Mutations in a nanobody against ribosomal protein uL1

The target is large ribosomal subunit protein uL1 from Methanoculleus marisnigri: MVDKTSIQEAVKTALSKAPERKFKESVDITVNLRNIDMSQPKNRIDETIHLPNGFDNVKIAVLGKGDIVTQAKEVNVDLIIGPEEIERLGGEPREARKVAGEYRFFLAETAMMPLVGRYLGVRLGPRGRMPMPVPQGMDIRPIVQRLRSSVKIRTKDKKVFHTKVGTSGMEPEQIAENIDAVLHRVESVLESGTMNIHSVYVKTTMGPAVRVI

The starting binder is a nanobody (VHH): EVQLVESGGGVVQPGRSLRLSCAASGFSFEFSTMHWVRQAPGKGLEWIGNIFPFGYAIYNPSLKSLVTISRDDSTNTLYLQMNSLRAEDTAIYYCARAYEGSGYDGDLNSFRSWGKGTLVTVSS

Here is the predicted structure of the unmutated complex.
Amino acid sequence: MVDKTSIQEAVKTALSKAPERKFKESVDITVNLRNIDMSQPKNRIDETIHLPNGFDNVKIAVLGKGDIVTQAKEVNVDLIIGPEEIERLGGEPREARKVAGEYRFFLAETAMMPLVGRYLGVRLGPRGRMPMPVPQGMDIRPIVQRLRSSVKIRTKDKKVFHTKVGTSGMEPEQIAENIDAVLHRVESVLESGTMNIHSVYVKTTMGPAVRVI
Amino acid sequence: EVQLVESGGGVVQPGRSLRLSCAASGFSFEFSTMHWVRQAPGKGLEWIGNIFPFGYAIYNPSLKSLVTISRDDSTNTLYLQMNSLRAEDTAIYYCARAYEGSGYDGDLNSFRSWGKGTLVTVSS
């Protein structure tokens, strides 16, 4: 287990080595795994993690036409599309791929799920972006708020993943808490826990990588 | 550590109802799609259905009228309600978790976490 003090020092170093900018950069980690066969789906990581210190509006898309649209507008959801647009995107592979890559979480009224499967499933499924169906009458506003502070970590057949854990304007302690939350989840979901973690690096977008583990 | 622990099994008479539970820990249950699978003695695994985050469920068409899957995110618990039980419903019942984007068609090789199962015996 990497202690929080070591994480915080690595974060401070990564921030200190970043070029000075007029805007905030993302702070990302890379986690390299070992002693695990990722070709087997049971070993792959596919986790949504609620971070203790939120930092960005994670981009969220809402697919629907009913009350979910009104709610989505109230909480400034990043993309709202209805059934006609779902069908149109089915005929526009490049645009559908761009949407699938740009938005982190998708919510859909349950009535939209057959359309999503038919027209967008090929683009969203492989990326882990299939919408979470929302039953009629459910209040999505708390769900959207919680997802805004969440990251999705996902391996495929590779023993590595990358995730954003903060921005350069955050206190190093806040970023370290987020990193710690990610690493605890990785240890919890992998069979050998800490022994499955080979190395962890932290960096800002334009800065050099700093070793945490 | 990811854990899935089924309970509620036992011996029950035909025609009765039974509710199984699966206690989950070590992962974000509220945002996970969960599954029920069963295995009758001497038979292969049979997918019963799944339940998405927020309660939408899809069922094996052959079982859809007999079962209901539900979830309680405040207690991280998955449920299977079975009604009008028959002798052929005798099986070990497992809760399971698949890698995201798989397992929807009953492809059981894509499941990443399994409970140890709970035995339901329907004696006539």

Residues are numbered sequentially along each chain, not by an antibody scheme. Every structure and binding outcome described here is computed, not measured.

The site has a charged region and a hydrophobic one. In the charged region, CDR3 residues R97, Y99, E100 and R112 of the binder meet the target stretch from K42 to E47, which includes a strand bearing the acids D46 and E47. In the hydrophobic region, CDR2 residues F52, P53, F54 and Y56 cover target T110, M132, P133, M138 and I143. CDR1 residues E30 and F31 lie against target R146, and the binder's N-terminus reaches the helix carrying target S188. Each trial mutates the best design so far, called the incumbent, and is compared with it.

Trial 1 combines F27→R and F111→Y, and ranks about level with the starting design. In CDR1, F27 only grazes target E47 and R185, whereas R27 forms a salt bridge with E47 and rests against target V189. Position 111 in CDR3 has no lasting contact with either side chain. Binder Y99 and E100 lose contacts with target D46, and binder V2 leaves V189, which may offset the new bridge. Neither mutation is kept.

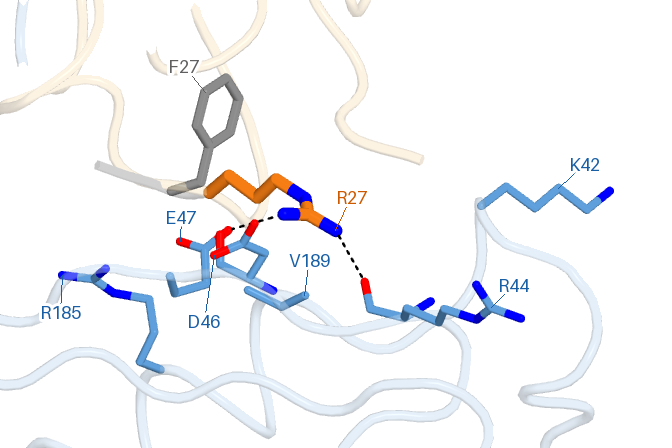
F27→R near target E47, R185 and V189, with the old side chain in gray, the new one in orange and target residues in blue. The close-ups each come from a single predicted structure, whose polar contacts are dashed; only those that persist from model to model count as bonds in the text.

Trial 2, E30→Y with F52→L, comes out behind in the prediction. Binder Y30 still lies against target R146 but cannot form the salt bridge that glutamate makes. L52 retains the contact with target P133, although binder P53 and Y56 lose their packing against target M132 and P133, respectively. Either the missing charge or the looser CDR2 could account for the loss.

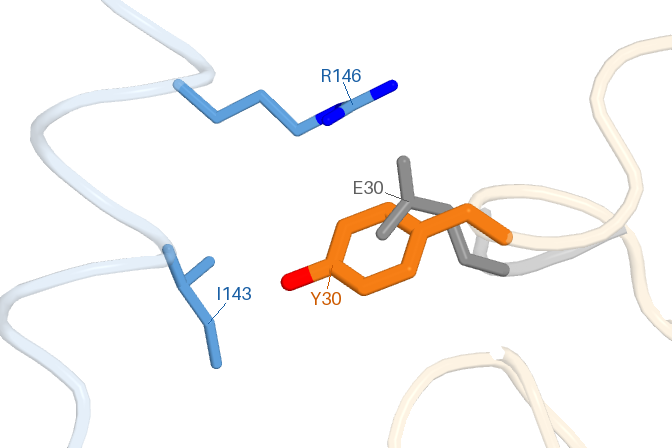
E30→Y beside target I143 and R146.

Trial 3 makes S110→G and R112→D in CDR3, and the result is a large predicted loss. In the incumbent, S110 has no stable contact, while R112 lies against target K42, hydrogen-bonds to the R44 backbone and pairs with E47. The mutant cannot be placed reliably on the target, so its contacts are unknown. Repulsion between the new aspartate and the acidic strand is plausible, though glycine may also loosen the loop.

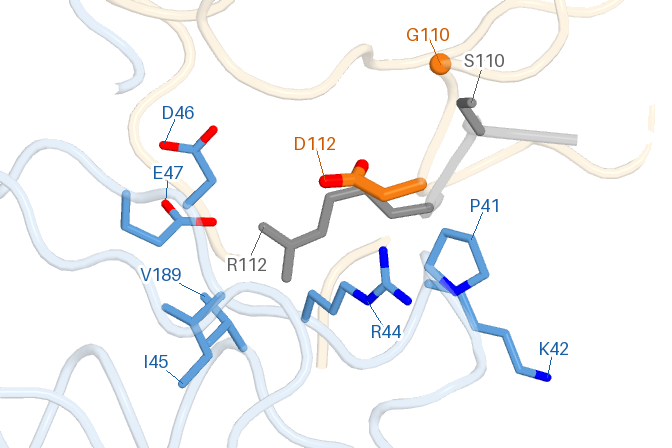
R112→D and S110→G with target K42, R44, D46 and E47.

Trial 4 pairs F27→T with R97→H and leaves predicted affinity essentially unchanged. Binder R97 has a salt bridge to target E47 and a hydrogen bond to the D46 backbone, but H97 only brushes E47. Meanwhile, T27 gains a hydrogen bond to that same glutamate, perhaps in compensation. The starting design remains the incumbent.

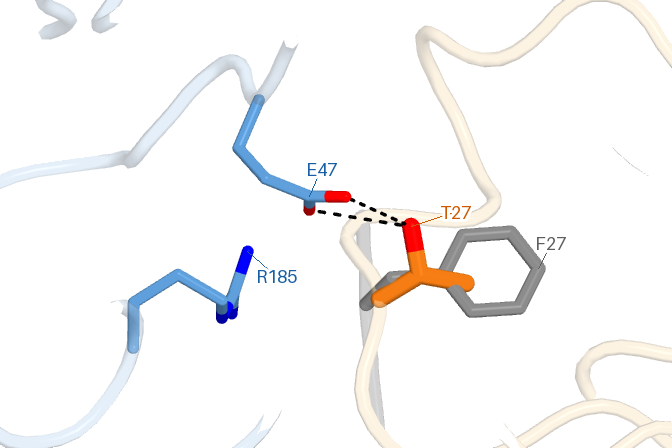
F27→T next to target E47 and R185.

Trial 5 introduces F52→L and F54→W, with no clear predicted gain or loss. W54 keeps the phenylalanine's contacts with target M132, M138 and I143, adds V134 and hydrogen-bonds to the P133 backbone. L52 shifts from target P133 to P135. Elsewhere, binder V2 and G26 lose their bonds to target S188 as other bonds form nearby. The hydrophobic patch appears to accept a larger ring, but the pair is not carried forward.

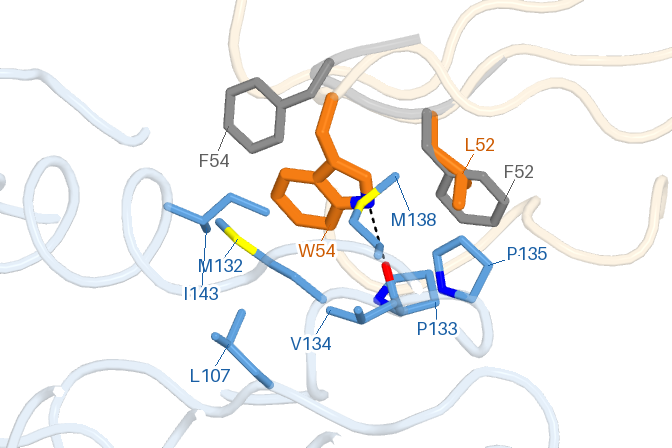
F54→W and F52→L near target M132, P133, P135 and M138, with the old binder laid onto the new pose.

Trial 6, Y56→F with R112→A, ranks worse. F56 covers target T110 and P133 just as tyrosine does. A112, however, gives up all of the arginine's contacts with target K42, R44 and E47. Shortening this side chain is the likelier cause, despite new contacts from binder E100 to target E47 and T48.

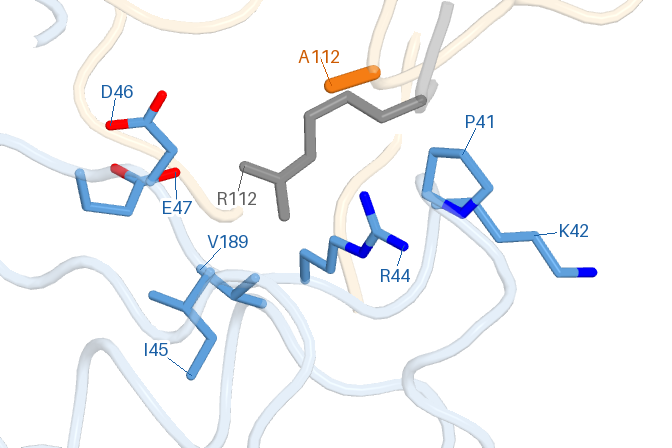
R112→A alongside target K42, R44 and E47.

Trial 7 carries F31→I and Y99→F, and predicted affinity is far lower. In the incumbent, F31 nestles among target T48, R146 and L147. Y99 lies against target R44, D46 and R154, with hydrogen bonds to R154 and the T155 backbone. The mutant yields no trustworthy model of the complex. Removing a ring at one position and a hydroxyl at the other may weaken both anchors, but the effects cannot be separated.

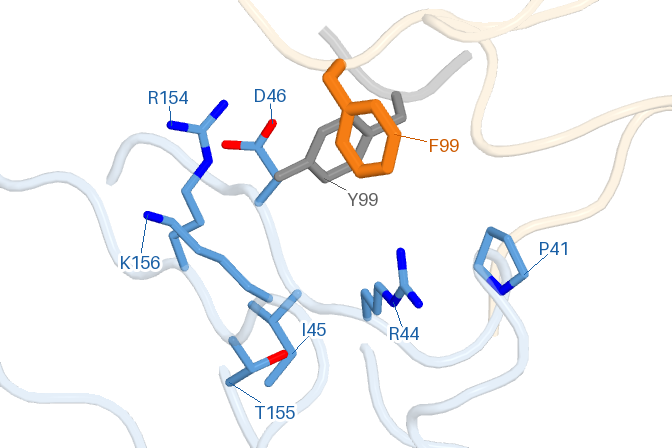
Y99→F among target R44, D46, R154 and T155.

Trial 8 joins E30→Y to F52→M and gives a predicted loss. M52 preserves the contact with target P133, while Y30 again forfeits the salt bridge to target R146. Backbone hydrogen bonds from the binder's N-terminus to target S188 and from binder E100 to target D46 also disappear. Since trials 2 and 8 share Y30, and trial 5 tolerates a change at 52, the lost acid is the stronger suspect.

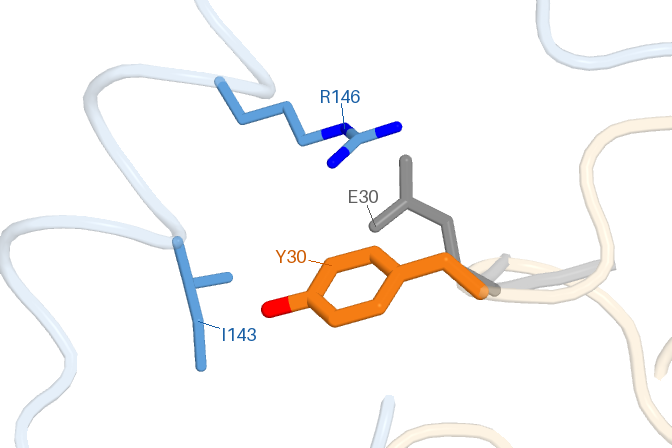
E30→Y with target R146 and I143.

In trial 9, F31→Y and N109→F put the design behind in the prediction. Y31 stays against target T48 and L147 but exchanges packing on R146 for a hydrogen bond, and binder E30 also stops packing against that arginine. Position 109 in CDR3 makes no persistent contact before or after. The added hydroxyl may disturb the fit around R146, although an effect of F109 on the loop is possible.

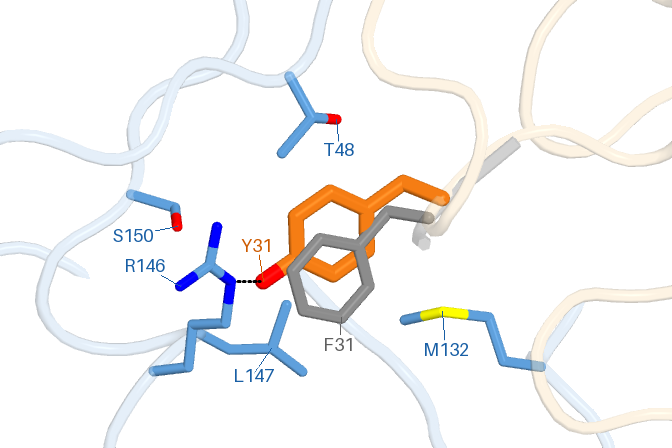
F31→Y near target T48, R146 and L147.

Trial 10 makes Y104→W and R112→M in CDR3 and comes out ahead in the prediction. Y104 has no stable contact, whereas W104 reaches target M113, G117 and M130. M112 gives up the arginine's salt bridge and hydrogen bond but lies along target K42, I45 and D46. The larger ring probably buries additional hydrophobic surface, while methionine supplies packing that alanine does not, though neither mutation is tested alone. This design becomes the incumbent.

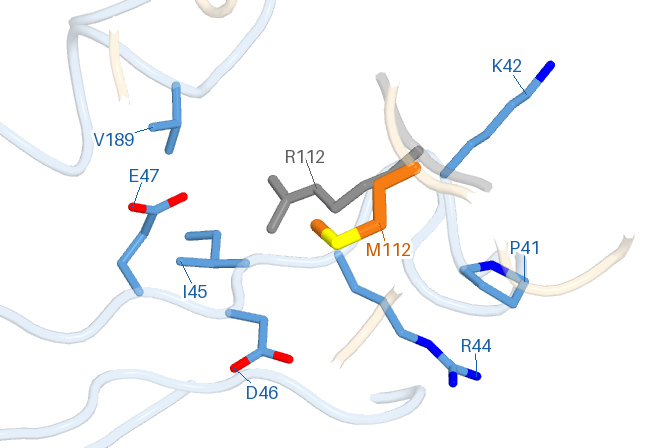
R112→M beside target K42, I45, D46 and E47.

Trial 11, Y56→Q with G101→D, ranks about the same as the new incumbent. Q56 keeps the contacts with target T110 and P133, adding a hydrogen bond to T110 and packing against P135. G101 merely skims target G125, while D101 forms a salt bridge with target R154 but sits close to the acidic D46. Attraction and repulsion may cancel, and neither mutation is retained.

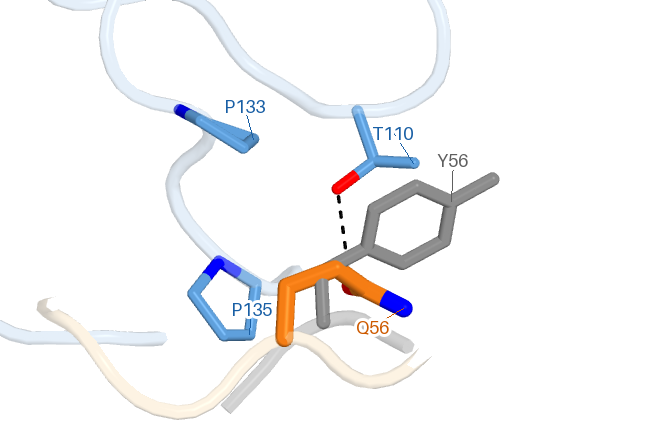
Y56→Q with target T110, P133 and P135.

Trial 12 combines F27→Y and F31→I, and predicted affinity is lower. Y27, like phenylalanine, hardly meets the target. I31 retains target T48 but loses the ring's contacts with M132, R146 and L147, and neighboring binder E30 loses its salt bridge to R146. Together with trial 7, this suggests that the smaller, branched isoleucine fills the space poorly.

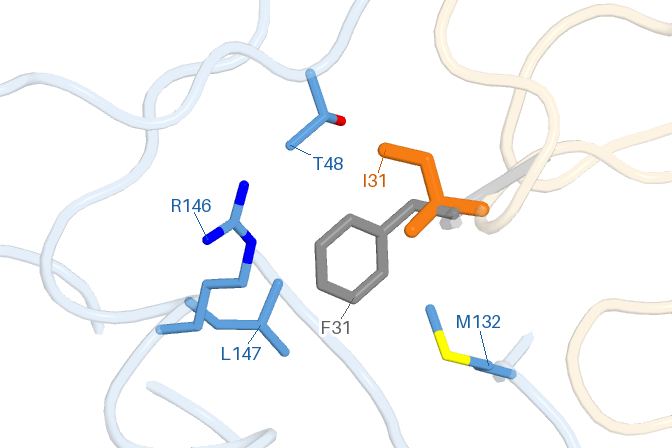
F31→I among target T48, M132, R146 and L147.

Trial 13 introduces F54→Y and E100→Q, for a predicted gain. Y54 touches the same target residues as F54, namely M132, M138 and I143. Q100 keeps the backbone hydrogen bond to target D46 without placing a negative charge beside it, packs against D46 and E47, and hydrogen-bonds to T48. Relief of repulsion is the more evident explanation, although a contribution from Y54 is not excluded. Both mutations are carried forward.

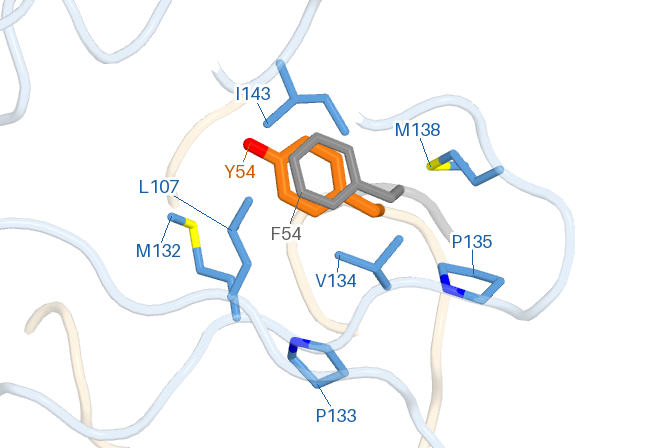
F54→Y against target M132, M138 and I143.

Trial 14, G26→S with I58→L, ranks better. In CDR1, S26 makes the same backbone hydrogen bond to target S188 as glycine. In CDR2, L58 only grazes target M113, as isoleucine does. The contacts do not explain the gain. Both mutations join the incumbent.

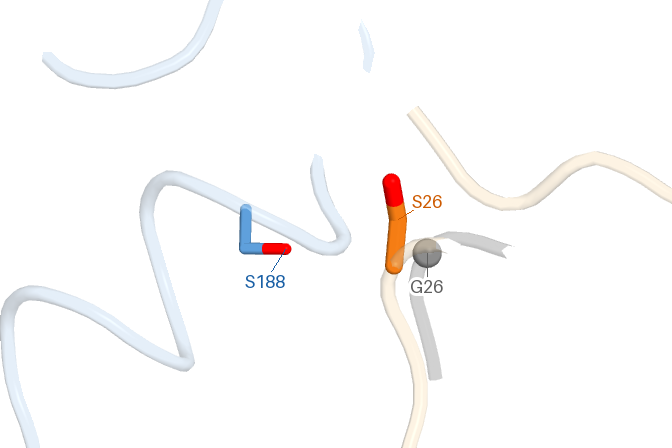
G26→S next to target S188.

Trial 15 pairs F31→W with L58→R and falls behind in the prediction. W31 adds target M132 and R146 to the existing contacts with T48 and L147, while R58 loses the leucine's marginal contact. Elsewhere, binder S26 loses its bond to target S188, and binder F52 and W104 come away from target M113 and V116, respectively. The bulkier ring or the new charge may displace these other parts of the interface. The incumbent stands.

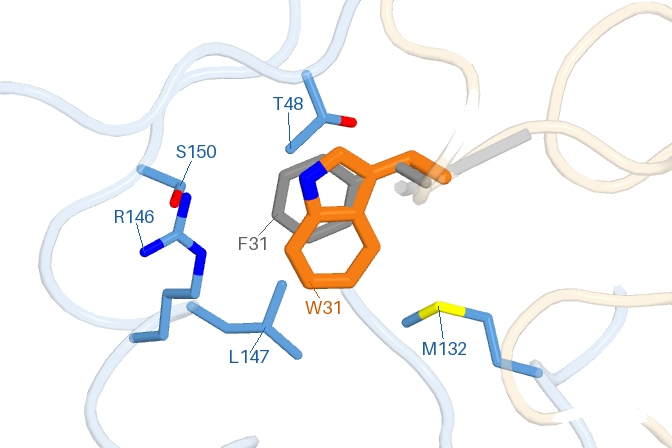
F31→W near target T48, M132, R146 and L147.

The best design overall is that of trial 14: EVQLVESGGGVVQPGRSLRLSCAASSFSFEFSTMHWVRQAPGKGLEWIGNIFPYGYALYNPSLKSLVTISRDDSTNTLYLQMNSLRAEDTAIYYCARAYQGSGWDGDLNSFMSWGKGTLVTVSS

It carries G26→S, F54→Y, I58→L, E100→Q, Y104→W and R112→M. It ranks far better than the starting design, and its interface is predicted with confidence.

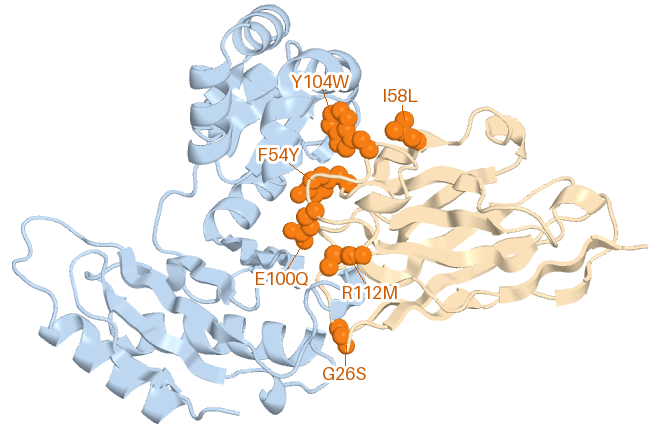
The final complex, with the target in pale blue, the binder in pale orange and side chains that differ from the start as orange spheres.

Because the mutations come in pairs, preferences at single positions remain inferences. On the hydrophobic surface, the predictions favor aromatic binder residues: tryptophan at 104 against target M113, V116, M130 and P131, and a ring at 54 against target M132, M138 and I143. Binder F52 and Y56 cover target M113 and P133 but appear more replaceable. Along the acidic strand, the predictions favor a neutral hydrogen-bonding residue such as glutamine at binder position 100 and a long side chain at 112, which need not be charged. Binder R97 and Y99 supply further polar contacts there. In CDR1, the preferred arrangement is an acid at 30 paired with target R146, and phenylalanine at 31 against target T48 and L147.

The predictions disfavor alanine or aspartate at binder position 112, tyrosine at 30, and isoleucine, tyrosine or tryptophan at 31. They favor designs that extend hydrophobic coverage and keep unpaired negative charge away from target D46 and E47 while preserving these anchors.